# Mutational analysis of a minibinder against 7-cyano-7-deazaguanine reductase

The target was the NADPH-dependent 7-cyano-7-deazaguanine reductase of Caldanaerobacter subterraneus subsp. tengcongensis.

Target sequence: MTDKYKERRFDIYGYEKIDKEVLESIEYEYPEKNTIVEYITDEFSSVCPWTGLPDNAKLTIRYIPHKKLVELKSLKYYLTSYRNVGILQEHAINRILDDLVEFLQPKFMEIIGEFQERGGIATRIIARYEKEEY

Starting binder sequence: NIDEFVQFFFDKDGKLIMMNLVSHEELTDEEIEEFYKKAQKHLGTDDVTLDLFVGFDPYNGNKKKVILRIMLDGASENDVYGFPVIIPYEDLQ

Predicted complex (target, then binder):
Amino acid sequence: MTDKYKERRFDIYGYEKIDKEVLESIEYEYPEKNTIVEYITDEFSSVCPWTGLPDNAKLTIRYIPHKKLVELKSLKYYLTSYRNVGILQEHAINRILDDLVEFLQPKFMEIIGEFQERGGIATRIIARYEKEEY
Amino acid sequence: NIDEFVQFFFDKDGKLIMMNLVSHEELTDEEIEEFYKKAQKHLGTDDVTLDLFVGFDPYNGNKKKVILRIMLDGASENDVYGFPVIIPYEDLQ
Repeated sequence: MTDKYKERRFDIYGYEKIDKEVLESIEYEYPEKNTIVEYITDEFSSVCPWTGLPDNAKLTIRYIPHKKLVELKSLKYYLTSYRNVGILQEHAINRILDDLVEFLQPKFMEIIGEFQERGGIATRIIARYEKEEY
Repeated sequence: NIDEFVQFFFDKDGKLIMMNLVSHEELTDEEIEEFYKKAQKHLGTDDVTLDLFVGFDPYNGNKKKVILRIMLDGASENDVYGFPVIIPYEDLQ
């Protein structure tokens, strides 16, 4: 493409823009308990790689912590790093699960993505992790 | 050519509000102008906004692809209702 359309060009980013390095943790003082912690946001967004349209979702992150809690401001930055990333809805949810499980090492984690309706179809994606010994 | 597709997007009232040309090749200025003119014809107005998106195609080995979007001025991405109607670019009149 030439300079004529340079100002109208927007990049749909690859996975390298997802910033899992921003994640921070807080020491959890009750590793023996099975307390469920749940975080909910309706501000999640990524880009459909097929159409270039935004894929907006309500996310629920539910987990049973072991030694670490995720620090909420860092979680917000991490989720926001998905904006303008070209990723399928199912891949985004699984990637969030994998990144948070790797970082937190929880006893259980579930990511629920409820994506905005398109054409009368709403997509609800549920990804789960349990430690093998539970 | 069969690697190039046009997507037609409609609002809830069935009005065409946006068109994409999807290509796995860089578009020349001539190809952009040609699609822009055809899109104005289909949308029924010169009052449109051109945006060019460069990204990756997860269905084709994550190869680069280009989405050339023509949208009615005043329409929003959130007004899109339903799935796009898709045709090969060579079928666009």

All complexes were modelled, and every binding outcome was a prediction drawn from them rather than a measurement.

1. The starting binder served as the first template, and its L52Q/G55I/Y59P mutant was predicted to diminish binding slightly. In strand 3, Q52 preserved the backbone pairing with target R8 and F10, while I55 added contact with target I12 and P49. The loop residue Y59 had rested against target W50 and L88, whereas proline reached only target P49. The lost aromatic surface may have outweighed the gains.

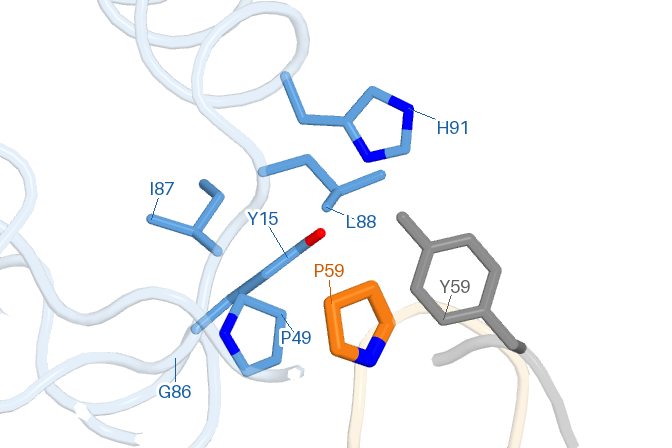
Y59P near target P49 and L88, with the old binder laid onto the new pose, the old side chain in gray, the new one in orange and target residues in blue. Here and below, any dashes link polar atoms that lie close in one sampled model; the discussion ignores those that don't recur across predictions.

2. Together, M18Q, L52P and E77P were predicted to diminish binding greatly, and no reliable complex was obtained. In the template, M18 of strand 2 touched target L53, and the loop residue E77 lay against target L53 and P54. Proline lacks an amide hydrogen, so L52P plausibly disrupted the pairing of strand 3 with target R8 and F10, although its effect was not isolated.

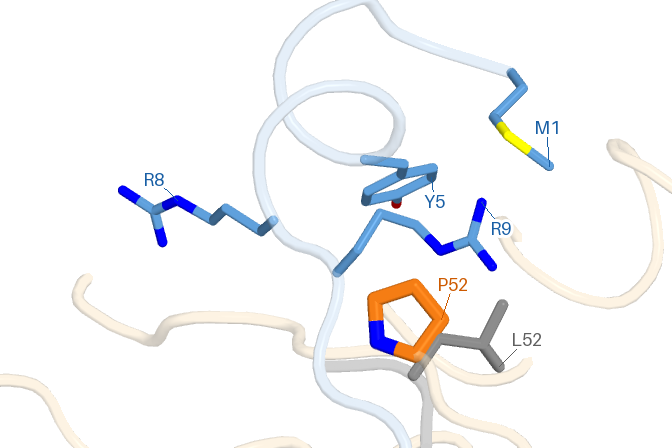
L52P with target M1, Y5, R8 and R9.

3. The N20Y/L50Y mutant was also predicted to diminish binding severely and could not be placed on the target with confidence. N20 in strand 2 had hydrogen-bonded to the backbone of target T51, while L50 in strand 3 had contacted target Y5 and bonded through its backbone to target R8. Either site may have been too tight for tyrosine.

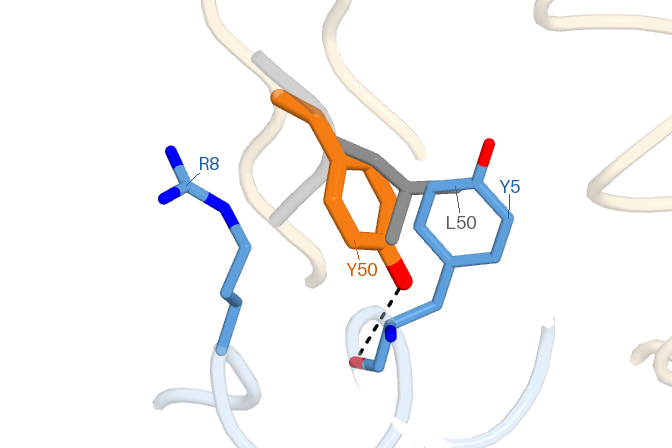
L50Y with target Y5 and R8.

4. Combining E4R with G82W was predicted to boost binding, and this mutant became the template. Position 4 in strand 1 had no persistent target contact with either residue. In the loop, G82 had only grazed target R118 and G119, but tryptophan settled against the latter, and binder V80 and Y81 gained hydrogen bonds to target R118 and E117, respectively. Glycine leaves the target backbone open to a flat ring, making W82 the likelier contributor.

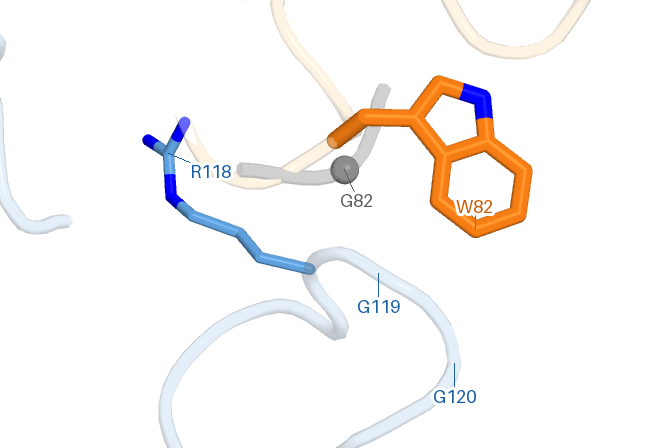
G82W with target R118, G119 and G120.

5. On the new template, Y59L, K65R and W82G were predicted to diminish binding sharply. L59 still touched target P49 and L88 and added target W50, and R65 in strand 4 kept the hydrogen bond to the backbone of target P49. The ring over target G119 was gone, however, as were contacts from binder I32, T49 and L50 to target Y5 and R8. These losses offered the likeliest explanation.

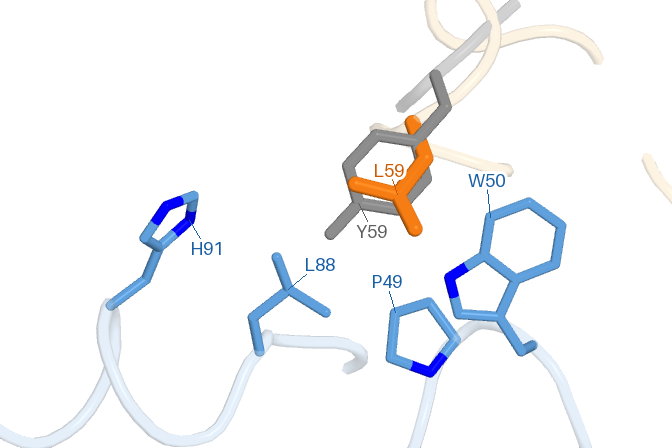
Y59L with target P49, W50, L88 and H91.

6. Pairing F5T with W82G was predicted to diminish binding. F5 in strand 1 had only brushed target W50, and threonine made no lasting contact. Removing W82 again uncovered target G119, and binder Y81 lost its bond to target E117. Both mutants that reverted W82 had retained R4 and fared worse, which supported a role for the tryptophan without isolating it.

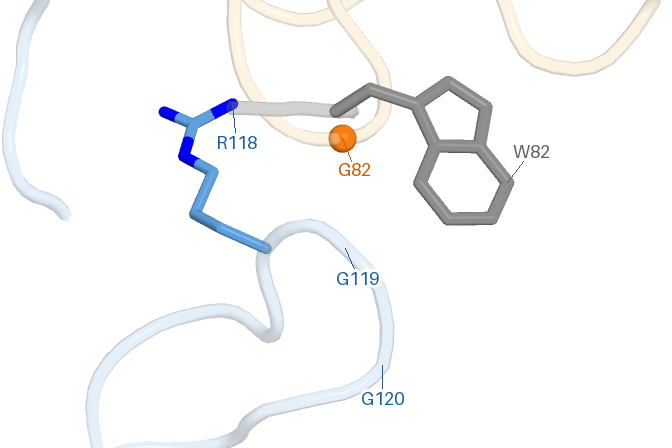
W82G with target R118, G119 and G120.

7. The mutations I32Y, R69Q and I86F were predicted to diminish binding substantially. In helix 1, I32 had contacted target M1 and Y5, and tyrosine kept only the latter. In strand 4, the shorter glutamine lost the bond from R69 to the backbone of target G52, while F86 in strand 5 gave up a marginal contact with target W50. New hydrogen bonds from binder Y59 apparently did not compensate.

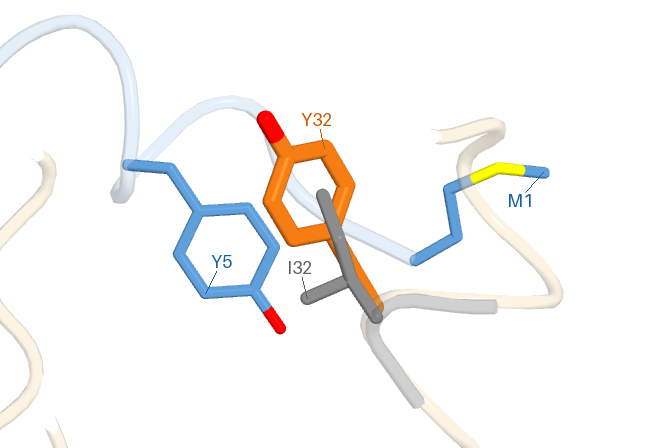
I32Y with target M1 and Y5.

8. Two adjacent loop mutations, Y81H and W82H, were predicted to diminish binding. Y81 had lain against target E117 and G119 and hydrogen-bonded to target E117, G119 and G120. H81 retained only the backbone pairing with target G119, which H82 scarcely reached. Histidine was probably too small to cover this surface as the larger rings had.

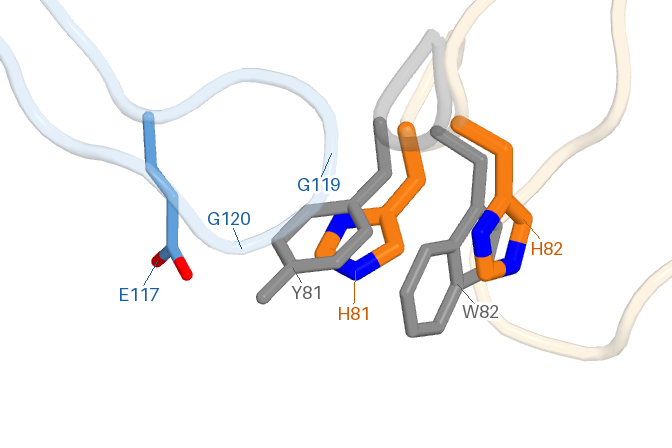
Y81H and W82H with target E117, G119 and G120.

9. Predicted binding was essentially unchanged by I32S and F83N, and the template was kept. S32 in helix 1 touched target M1 but no longer target Y5, and N83 lost the loop's phenylalanine contacts with target R118, G119 and I121. A new salt bridge between binder D29 and target K6 may have offset these losses, or the lost contacts may have contributed little.

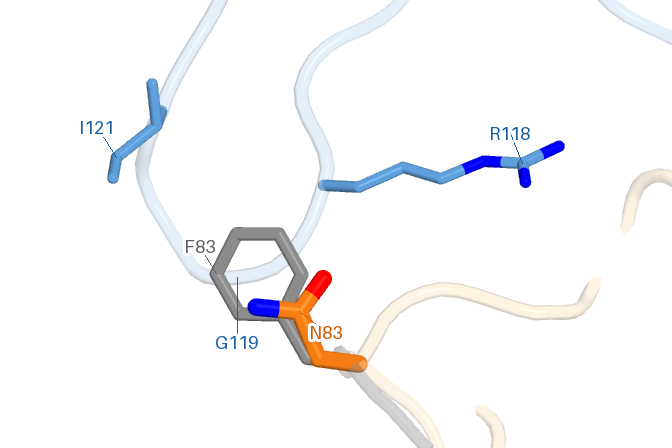
F83N with target R118, G119 and I121.

10. The V54S/Y59D/N60D mutant was predicted to boost binding and was adopted as the template. S54 maintained the strand 3 backbone pairing with target F10 and I12. In the following loop, position 59 exchanged target P49 and L88 for target W50, which binder P58 now also touched. D60 had no stable partner on the target. Closer engagement of target W50 may have helped, but the contacts did not single out any mutation.

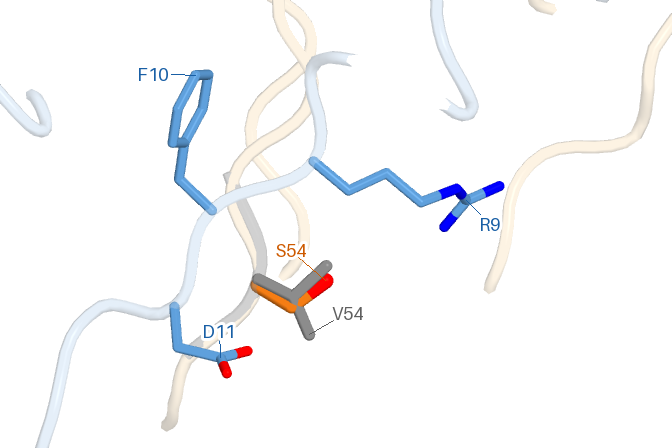
V54S with target R9, F10 and D11.

11. Introducing Q40E and D59Y was predicted to diminish binding, though with some uncertainty. Position 40 in helix 1 made no sustained contact before or after. Y59 kept target W50 and added target L88 and H91, but binder I32 and L50 parted from target Y5, and L50 lost its bond to target R8. A local gain may thus have been cancelled by losses elsewhere.

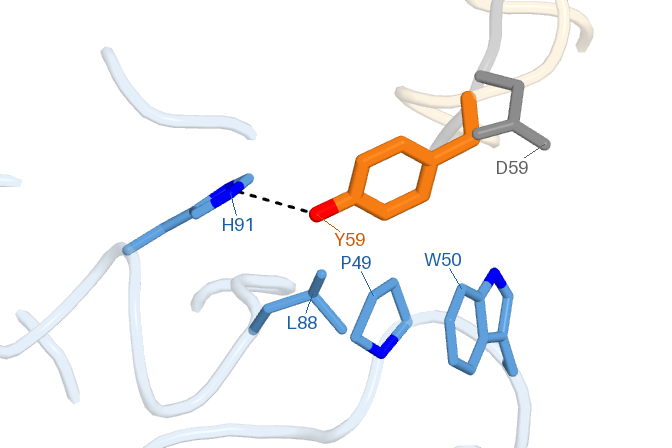
D59Y with target P49, W50, L88 and H91.

12. With S54V, D60N and K65I, binding was predicted to diminish. V54 preserved the strand pairing and added contact with target R9, while position 60 remained unengaged. In strand 4, K65I traded a hydrogen bond to the backbone of target P49 for nonpolar contact with target W50. Binder F5, V22 and H24 also met that tryptophan as P58 left it. These contacts did not clearly explain the decline.

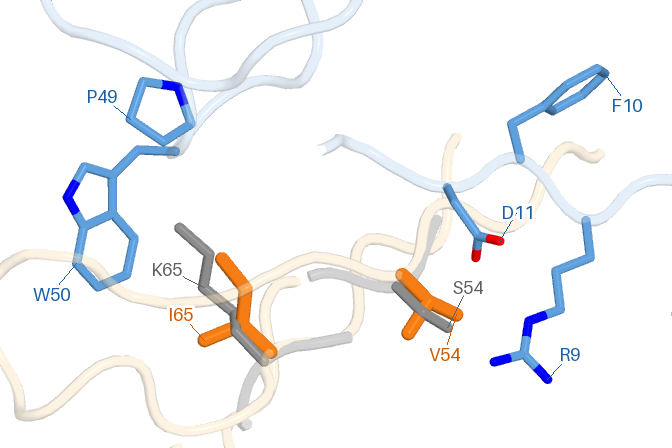
S54V and K65I with target R9, F10, D11, P49 and W50.

13. With S54V, D59Y and K65I, binding was predicted to receive a boost, and this mutant became the template. V54 held the strand pairing, both Y59 and I65 lay against target W50, and binder V80 regained its bond to target R118. Aromatic and aliphatic side chains plausibly suited the target's indole ring. The mutant differed from the preceding one only in carrying Y59/D60 instead of D59/N60, so these loop positions mattered in combination with V54 and I65.

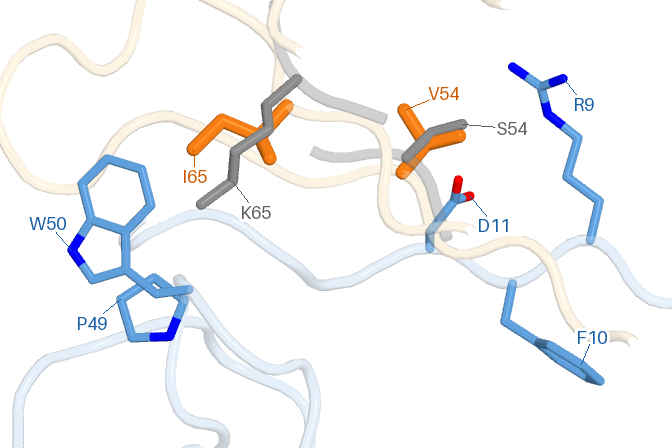
S54V and K65I alongside target R9, F10, D11, P49 and W50.

14. The combination of E26Q, D29L and V54W was predicted to diminish binding greatly. The loop residue Q26 gained a bond to the backbone of target M1, whereas L29 in helix 1 replaced a hydrogen bond to target Y5 with nonpolar contacts to target T2 and Y5. W54 kept the strand pairing and reached target M1 and R9, but binder L52, I65 and I67 lost their contacts with target R9, W50 and T51, respectively. The bulky ring may have displaced neighbouring parts of the interface.

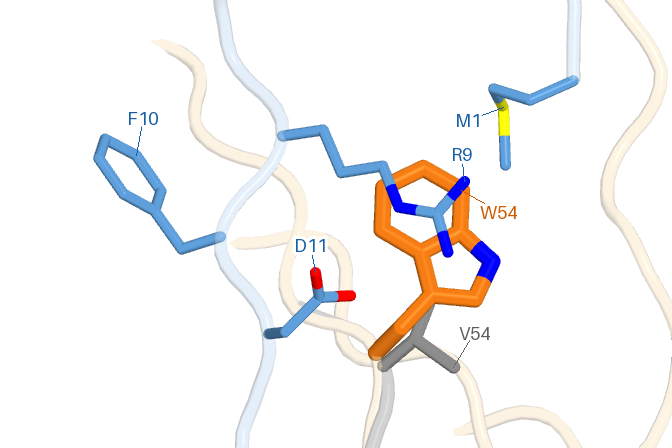
V54W with target M1, R9, F10 and D11.

15. A mutant carrying I67Y, E77F and F83Y was predicted to diminish binding severely. In strand 4, Y67 extended beyond target T51 to target I12 and G52 and bonded to the backbone of target P49. In the loop, F77 kept target L53 and P54, but Y83 only skimmed target R118 and I121. Several contacts with target Y5 and R8 also disappeared, suggesting that the added bulk shifted the binder.

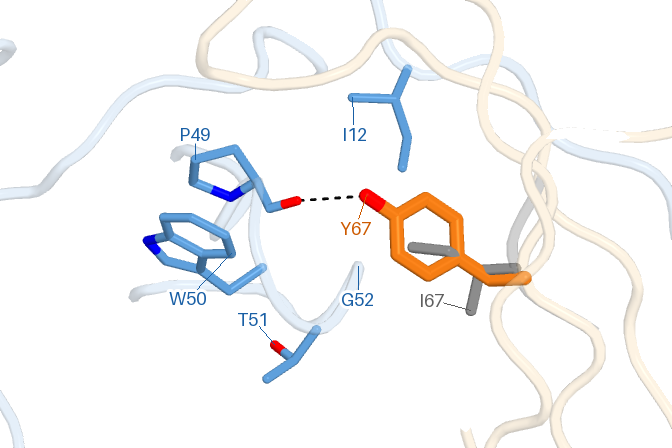
I67Y with target I12, P49, W50, T51 and G52.

The best design was mutant 13, which differed from the start by E4R, N60D, K65I and G82W. Together these mutations were predicted to boost binding greatly, although confidence in the modelled interface was moderate.

Final binder sequence: NIDRFVQFFFDKDGKLIMMNLVSHEELTDEEIEEFYKKAQKHLGTDDVTLDLFVGFDPYDGNKKIVILRIMLDGASENDVYWFPVIIPYEDLQ

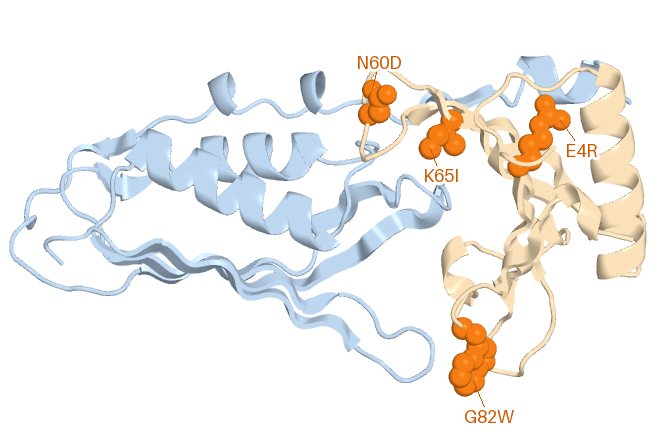
The final complex, with the target in pale blue, the binder in pale orange and side chains that differ from the start as orange spheres.

Overall, the predictions favored a binder whose strand 3 paired with target R8, F10 and I12 through L52 and V54, supported by an acidic D51 against target R8 and an aromatic F53. Around target W50 they favored the hydrophobic surfaces of P58, Y59 and I65, accompanied by an acidic D60, as a combination rather than as independent gains. Binder F9 and M18 covered target L53, and the polar Q7, N20 and R69 bonded to the target backbone from W50 to G52. Against target E117 to G120, the preference was for large aromatic rings at binder positions 81 and 82. The changes to avoid, each tested only alongside others, were proline in the pairing strand, smaller residues at 69, 81 or 82, and bulky aromatics at 20, 32, 50, 54 or 67, even where these added local contacts.